# A nanobody against a Ferruginibacter PAS domain

Our starting design was a 121-residue nanobody that laid its CDR3 loop along a strand of a PAS domain-containing protein from Ferruginibacter. Every structure and outcome you will meet here was computed, and none was measured. Residues are numbered sequentially along each chain, not by an antibody scheme.

The target: MELTSNKNCKAPLLSWDIFCITYNSLMKDAEKHQQSALAIKQIALLNKWSKQQTKEAVENIQQYVIVVTDHLQRISYTGKGFQEMTGYSFEEAKGRNPKFLQGIATNKENTQAVRQQLYQKESTEIILENYRKNGEQYLCKIIIKPIININNKLVNFIAYEKEIAA

The starting nanobody: QVQLQESGGGLVQPGGSLRLSCAASGRIPSDSSMSWFRQAPGKEREFVATARADGGRTFYADSVQGRFTVSRDNAKNTVYLQMNSLKPEDTAVYYCAIGERLGRIILLKYWGQGTQVTVSS

Here is the predicted structure of the unmutated complex.
């Protein structure tokens, strides 16, 4: 099997067309990964994250959908896979509190319990009964961490999210 | 506060069955979920199944759907995992977890020590 650019395709026409489509899809995925890493590094630089915090986030791009909020829990970044998992674009989510992904039924007392555990621990792991934009229910594993930067200020929250059942 | 004790693990041939149990001692939140996770060597711990409080839905990871059944005996504070049609890929340490349900949020608070399941000829 030949793994070449479109310029060097020499296979039979039908099989090569399928191969070229697959190859282009893989190249687009690699570009999205690189763009995600650059976006995270820019957020980290602007907010003065530690090198370890930045490294952890970049290393998790492939296995998790990453969501970053500011210190007021307004979404400032959604990573690779967010729209596929939730049905919302970044533009639809930008500036909103992630509570809209949990549905209207989640009240602030429930969110407060999660927040209290988060401040008592470096991270909080939860399972969320969540809903896509189209209303389909799914279970999402979420690992939430506060980002306390090198100046000892809370600047962001980062969430590592993974759909685990539908 | 709450202690979880898994049992029922062991060695089984491909295609076989095992039934795991996880008994909870201590005071369990009345609105809780009991879940099964597993971790194979060198892999991240992954979700398997969950049973909610009475009348709740069960959920299963895609890899076990149709082969595993989670059930709960509230009188005994025990969750079960019936594992049928076992495959070598099911080899892992299986963990029981209790989550406090806060609306749609399930806050995972208590974990068991795990029980080994090995599927091998």
């Amino acid at each position: 099997m030949e793994l070449t650019s479109n310029k060097n395709c020499k296979a039979p026409l039908l099989s090569w067309d399928i191969f070229c489509i697959t190859y282009n899809s893989l190249m687009k995925d690699a570009e999205k990964h690189q763009q995600s890493a650059l976006a995270i590094k820019q957020i980290a630089l602007l907010n003065k994250w530690s090198k370890q915090q930045t490294k952890e986030a970049v290393e998790n791009i492939q296995q998790y959908v990453i969501v970053v909020t500011d210190h007021l829990q307004r979404i400032s970044y959604t990573g690779k896979g967010f729209q596929e998992m939730t049905g919302y674009s970044f533009e639809e989510a930008k500036g909103r509190n992630p509570k809209f992904l949990q549905g209207i039924a989640t009240n602030k007392e429930n969110t407060q319990a999660v927040r209290q555990q988060l401040y008592q621990k470096e991270s909080t792991e939860i399972i969320l009964e969540n809903y896509r934009k189209n209303g389909e229910q799914y279970l999402c594993k979420i690992i939430i961490k506060p980002i306390i930067n090198i100046n000892n200020k809370l600047v962001n929250f980062i969430a590592y999210e993974k759909e685990i059942a539908a | 506060q709450v202690q979880l004790q898994e049992s029922g693990g062991g060695l089984v041939q491909p295609g076989g069955s095992l039934r795991l149990s996880c008994a909870a001692s201590g005071r369990i939140p009345s609105d809780s979920s009991m879940s099964w996770f597993r971790q194979a060597p060198g892999k991240e711990r992954e979700f398997v199944a969950t049973a909610r409080a009475d009348g709740g839905r069960t959920f299963y990871a895609d890899s076990v759907q149709g082969r595993f059944t989670v059930s709960r005996d509230n009188a005994k504070n025990t969750v079960y995992l019936q594992m049928n049609s076992l495959k070598p890929e099911d080899t892992a340490v299986y963990y029981c977890a209790i989550g406090e349900r806060l609306g749609r949020i399930i806050l995972l608070k208590y974990w068991g020590q795990g029980t080994q399941v090995t599927v091998s000829s």

In CDR3, R104 and I106 formed backbone hydrogen bonds with the target's E129 and I127, much as neighbouring strands do in a sheet. The nanobody's L108 and framework F37 also rested against I127, while its L102, I105 and L107 met the target's helix at N110, V114 and Q117, respectively. Further along, framework F47 and CDR2's F59 covered the target's L139 and A165, and the nanobody's R52 and R57 made polar contacts with target E129 and Q137.

Each variant was built on the best design up to that point, the current lead, and compared with it.

## CDR3 and the target's edge strand

We begin with L102Q and L108R, which together scored far below the starting design. The leucines had lain against the target's N110 and I127, and with polar side chains in their place, the nanobody had no reliable position. Lost hydrophobic contact is a plausible cause, though we cannot divide the blame.

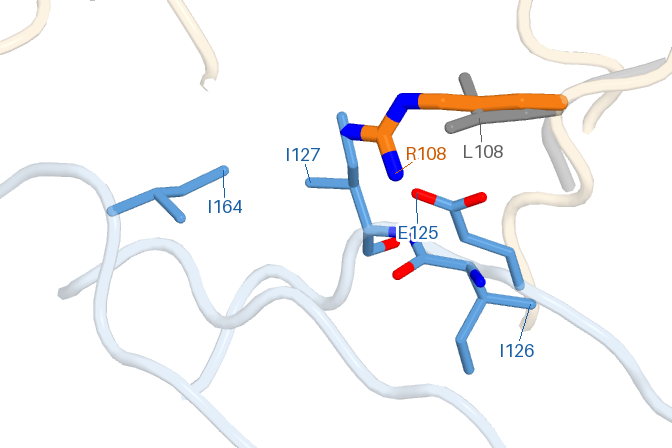
L108R, laid onto the earlier pose near target E125, I127 and I164, with the old side chain gray, the new one orange and target residues blue. Throughout, dashed lines are the polar contacts of just the one model drawn; a bond that most other predictions lack is treated as absent in the text.

With I106L and L108V, predicted binding was much weaker. Both original residues had touched the target's I127, and no dependable pose remained. Since both replacements were hydrophobic, shape may have mattered as well as greasiness.

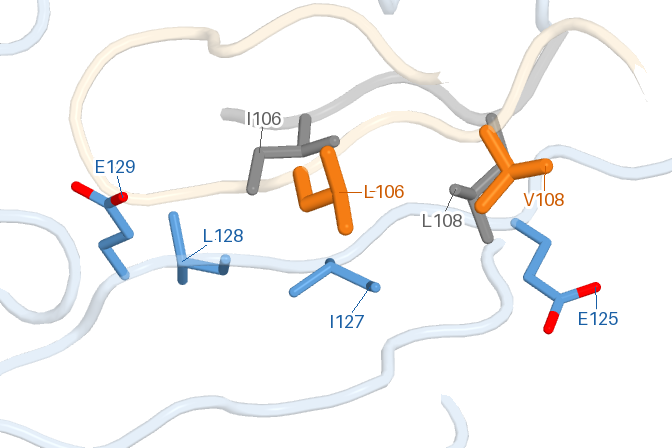
I106L and L108V, laid onto the earlier pose beside target E125, I127 and E129.

The variant carrying R57I and R104K underperformed in silico. Isoleucine could not make R57's hydrogen bond to the target's Q137. Lysine kept the backbone pairing with target E129 and the contact with Y131, but lost arginine's hydrogen bond to the backbone of target Q102. Either loss could have contributed.

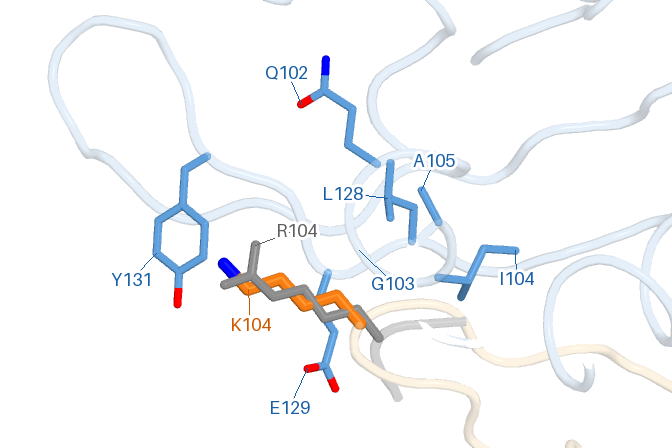
R104K near target Q102, E129 and Y131.

Next came L107R with L108I, predicted to bind far more weakly. The leucines had met the target's Q117 and I127, and the variant could not be placed with confidence. Both a new charge beside the helix and altered branching over the strand were suspects.

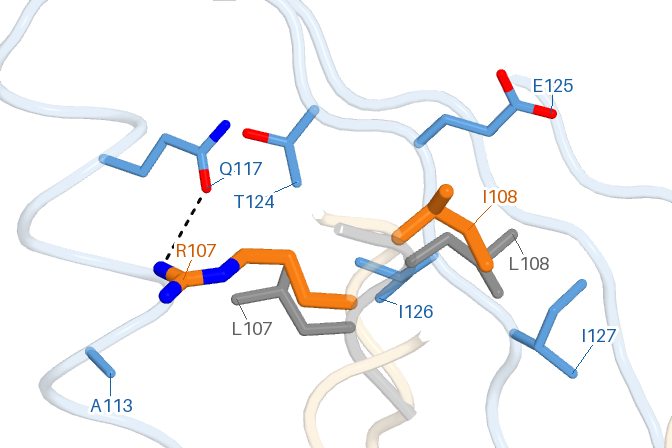
L107R and L108I near target Q117, E125 and I127.

For I106P with L108I, the predicted effect was strongly negative. The pose again became uncertain. Proline has no backbone NH to donate, so it probably disrupted the pairing with target I127, although L108I was present too. The starting design remained the lead.

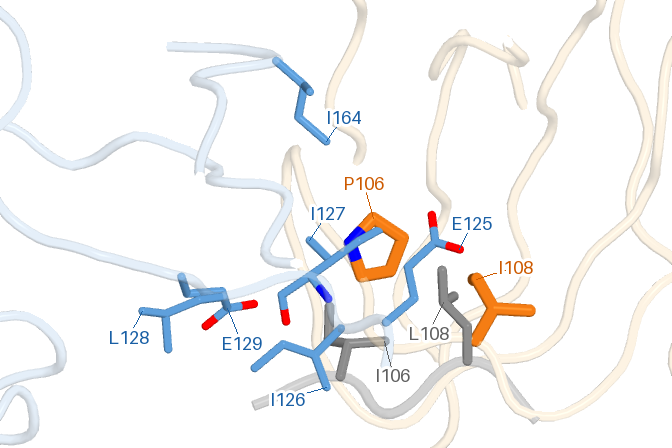
I106P and L108I, laid onto the earlier pose along target E125, I127 and E129.

## Around I127 and E129, and the CDR2 contacts

S35P with R104N outperformed the starting design in silico, and both edits were carried forward. In CDR1, serine had made no consistent contact, whereas proline settled against the target's I127. Asparagine gave up arginine's reach to target Q102 and Y131, but kept the pairing with E129 and added a hydrogen bond to its backbone. The nanobody's L108 also gained backbone pairing with target E125. A better-fastened strand may explain the pair's gain.

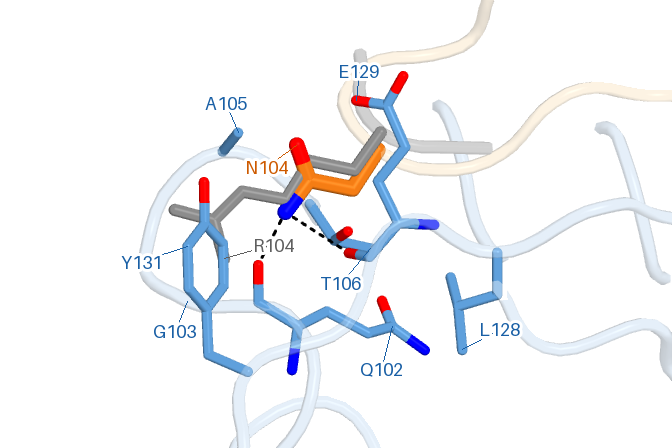
R104N near target Q102, A105, E129 and Y131.

F59A with I106V scored below this new lead. The phenylalanine ring had covered the target's Q137, L139, A165 and A166, while alanine only grazed L139 and A165. Valine kept the pairing with target I127 but no longer reached E129. The nanobody's F37 picked up target K141, yet its R57 lost a hydrogen bond to the backbone of target A166. Thinner coverage overall may have been the cost.

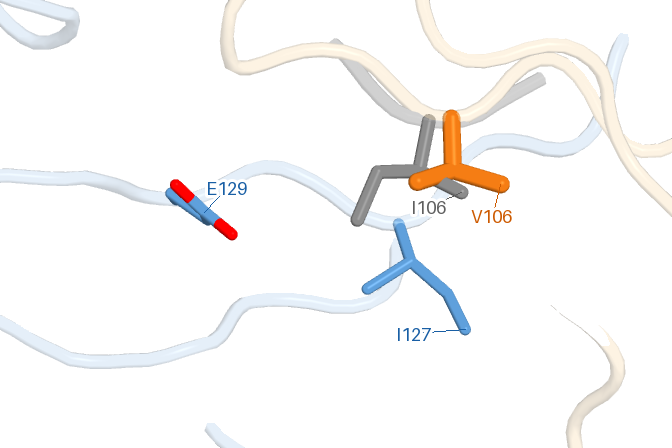
I106V beside target I127 and E129.

Combining I105K with I106V made predicted binding much weaker, and left no trustworthy pose. I105 had sat against the target's V114 and I126, between helix and strand. Valine at 106 had just proved compatible with docking, so a charge in that hydrophobic groove was the likelier culprit.

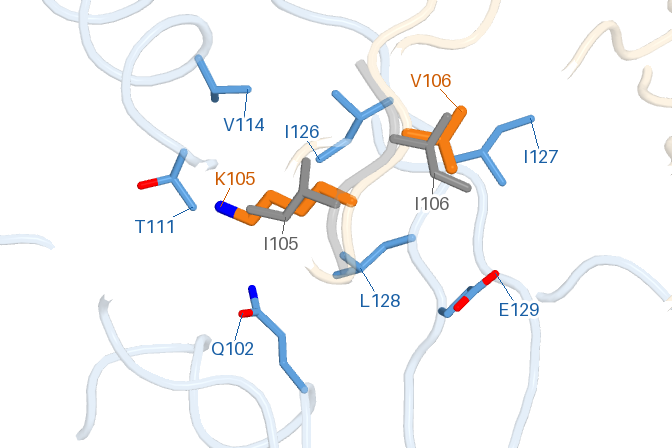
I105K and I106V near target V114, I126 and I127.

G103D with K109R scored about level with the current lead and was not kept. The original residues had only brushed the target's N110 and Q117, and their replacements found no stable partners. The nanobody's F37 lost contact with target I127, at no evident cost.

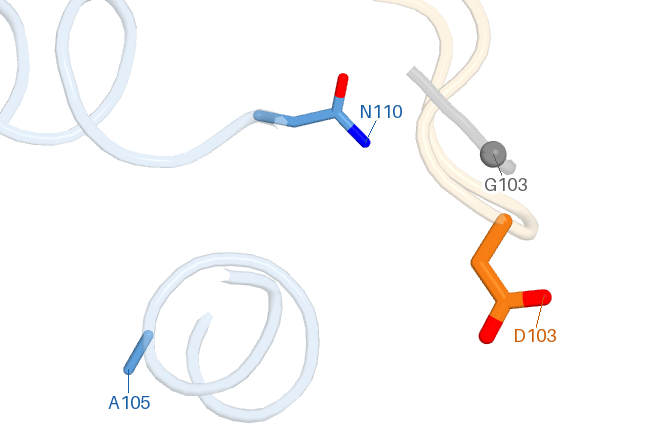
G103D near target A105 and N110.

The pair F59V and L108R underperformed badly in silico. It removed the ring over the target's L139 and A165, along with the leucine against E125 and I127, and the docking became uncertain. That had now happened in every variant that replaced L108, though always alongside another edit.

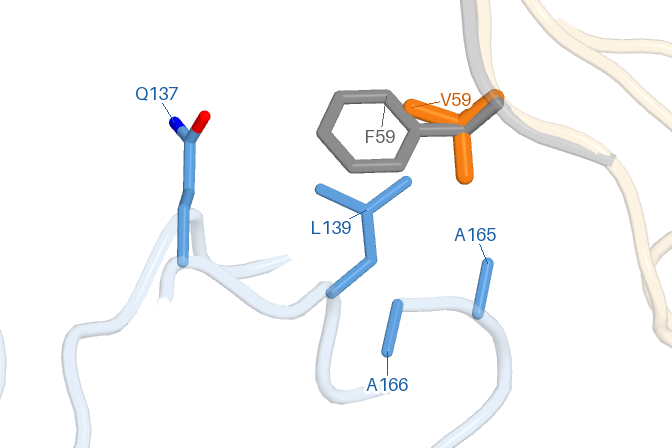
F59V, laid onto the earlier pose near target Q137, L139 and A165.

## Between strand and helix

N104D with L107Q was predicted to bind far more weakly. Aspartate lost the hydrogen bonds to the target's E129 and lay against target Q102 instead. Glutamine left target Q117 and merely skimmed L118, K121, T124 and I126. The loop appeared to have shifted, perhaps because aspartate was repelled by E129, or because glutamine offered the helix less hydrophobic surface.

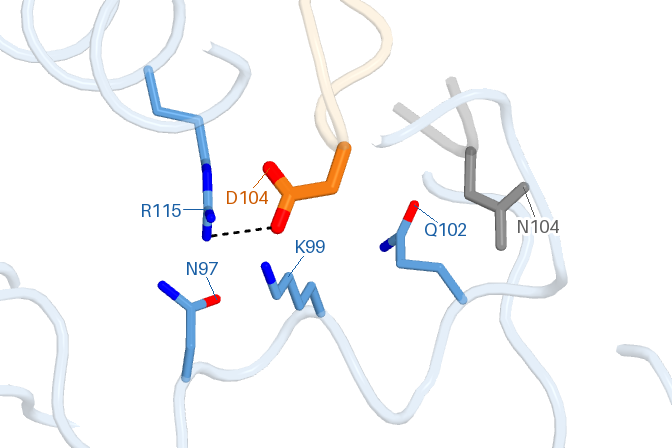
N104D, with the old binder laid onto the new pose, near target N97, K99, Q102 and R115.

F59I with G103F also scored far below the current lead. F59 had covered the patch around the target's L139, and G103 had lightly touched target N110. With no credible pose to inspect, we can only suspect a poor fit at 59 or crowding at 103.

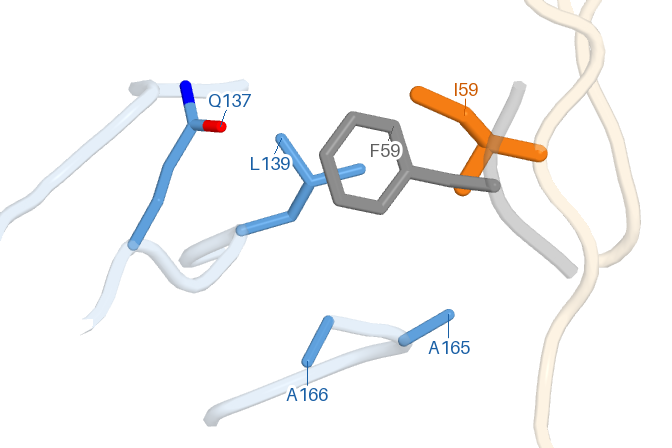
F59I near target Q137, L139, A165 and A166.

For N104R with I105R, the predicted effect was heavily negative. The nanobody no longer docked convincingly. Arginine at 104 had supported pairing with target E129 in the starting design, so suspicion fell mainly on the charge introduced beside the target's V114 and I126.

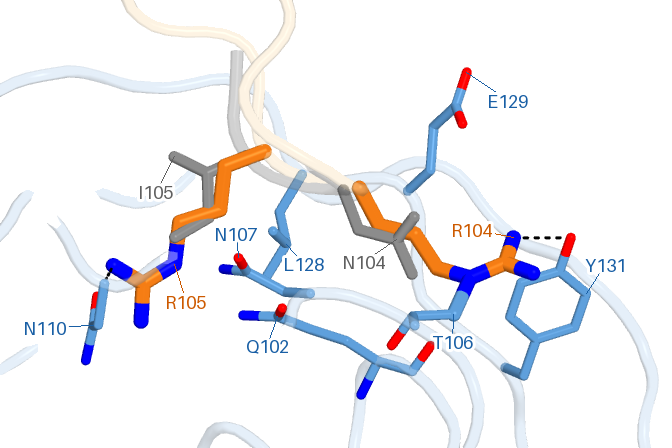
N104R and I105R near target Q102, N110, L128 and E129.

With L102F and I106V, predicted binding was stronger, and this variant became the current lead. Leucine had contacted the target's N110 and made a backbone hydrogen bond to it. Phenylalanine lost that bond but spread across N110, A113 and V114. Valine again kept the pairing with target I127 and gave up E129. Broader helix coverage is an appealing explanation, although neither edit was tried alone.

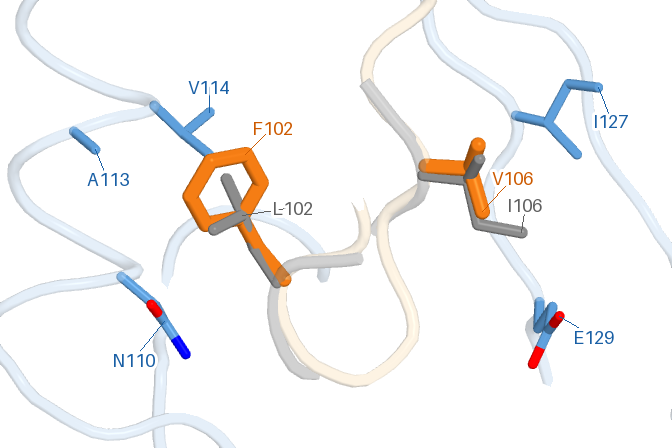
L102F and I106V beside target N110, A113, V114 and I127.

## The sheet face and the flanks of CDR3

F59A with K109Q left predicted binding essentially unchanged and was not adopted. Alanine still touched the target's L139 but lost Q137 and A165, and position 109 stayed out of contact. Elsewhere, the nanobody's E44, F47 and R101 lost contacts with target Y64, L139 and E129, respectively. The contacts do not explain why this cost so little, but the ring at 59 was evidently dispensable here.

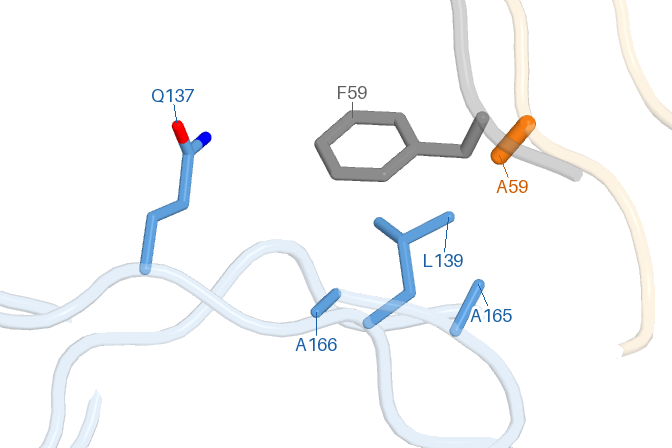
F59A near target Q137, L139 and A165.

R57A with G103N underperformed in silico. Alanine lost arginine's hydrogen bonds to the target's Q137 and the backbone of A166, and asparagine found no steady partner. Since aspartate had been tolerated at 103, the missing arginine was the more likely cause.

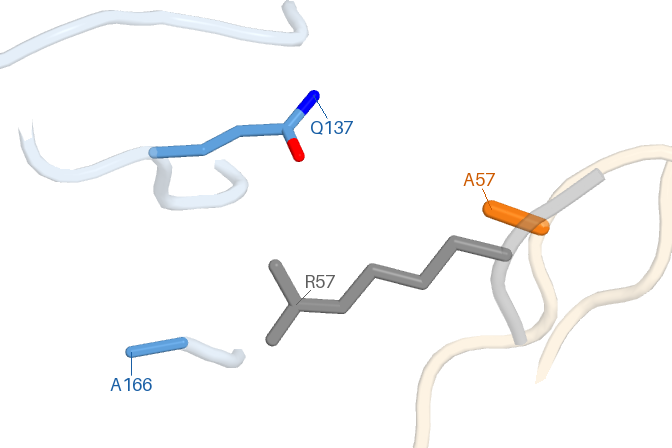
R57A near target Q137 and A166.

R101Q with L107I scored above the current lead, and both edits were kept. Glutamine gave up a salt bridge with the target's E129, which the nanobody's F59 now touched. Isoleucine retained target Q117 and added V114, while framework E44 lost its hold on target Y64. Closer packing against the helix may have outweighed the lost polar contacts.

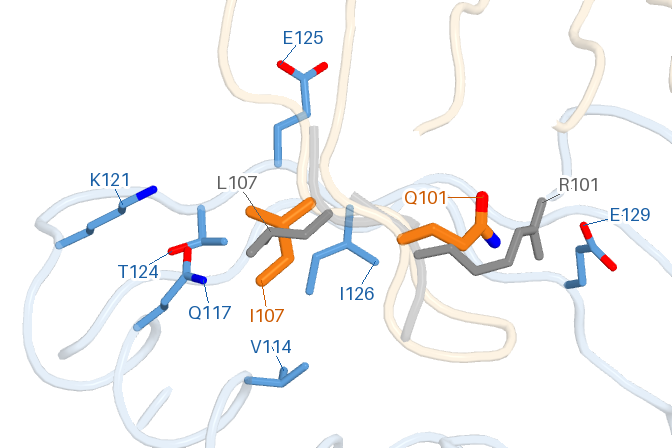
L107I and R101Q near target V114, Q117 and E129.

F102W with I105L was predicted to bind much more weakly. Tryptophan made a backbone hydrogen bond to the target's N110 and still touched V114, but lost its packing against N110 and A113. Leucine moved from target V114 to I126 and L128. The nanobody's E44 regained its hydrogen bond to target Y64, but the poorer fit along the helix seemed to matter more.

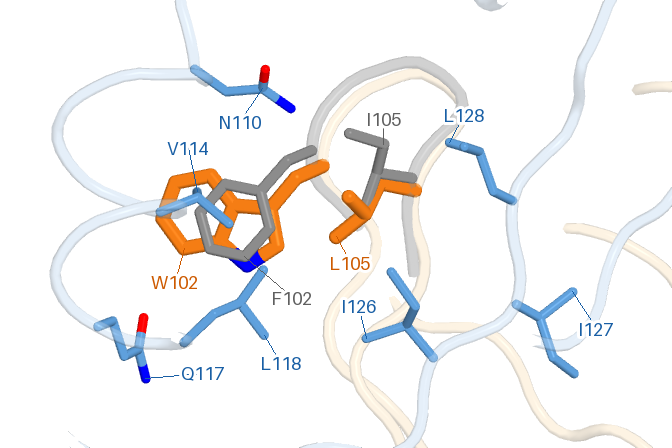
F102W and I105L near target N110, V114, I126 and L128.

## What this target wants from a binder

The best design overall carried S35P, R101Q, L102F, R104N, I106V and L107I. It scored far above the starting design, with a confidently predicted interface.

Its sequence: QVQLQESGGGLVQPGGSLRLSCAASGRIPSDSSMPWFRQAPGKEREFVATARADGGRTFYADSVQGRFTVSRDNAKNTVYLQMNSLKPEDTAVYYCAIGEQFGNIVILKYWGQGTQVTVSS

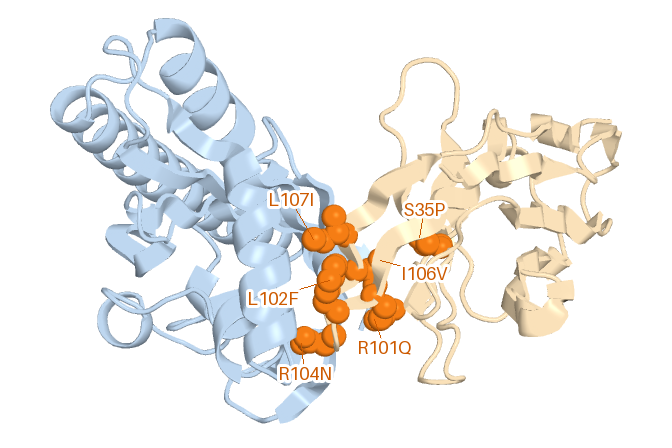
The final complex, with the target pale blue, the nanobody pale orange and side chains that differ from the start as orange spheres.

So what should you take away? Because the edits came in pairs, these preferences are inferences. The predictions favor a CDR3 whose backbone at 104, 106 and 108 pairs with the target's E129, I127 and E125. They favor neutral asparagine at 104, valine or isoleucine at 106, and leucine at 108, with the nanobody's P35 and F37 helping to cover target I127.

Against the target's helix, they favor closely fitted hydrophobic side chains: phenylalanine at 102 and isoleucine at 105 and 107, all meeting target V114. In CDR2, they favor keeping R57 for its hydrogen bonds. The nanobody's R52 kept its salt bridge with target E129 and F47 its contact with L139, but neither was varied. Phenylalanine was the safest choice at 59, though alanine was tolerated in one variant.

The predictions argue against charged or polar side chains at 102, 105, 107 and 108, aspartate at 104, and proline at 106. Even swaps between hydrophobic residues deserve caution at 102, 105, 106 and 108. Position 109, and position 103 short of a bulky ring, appeared more forgiving.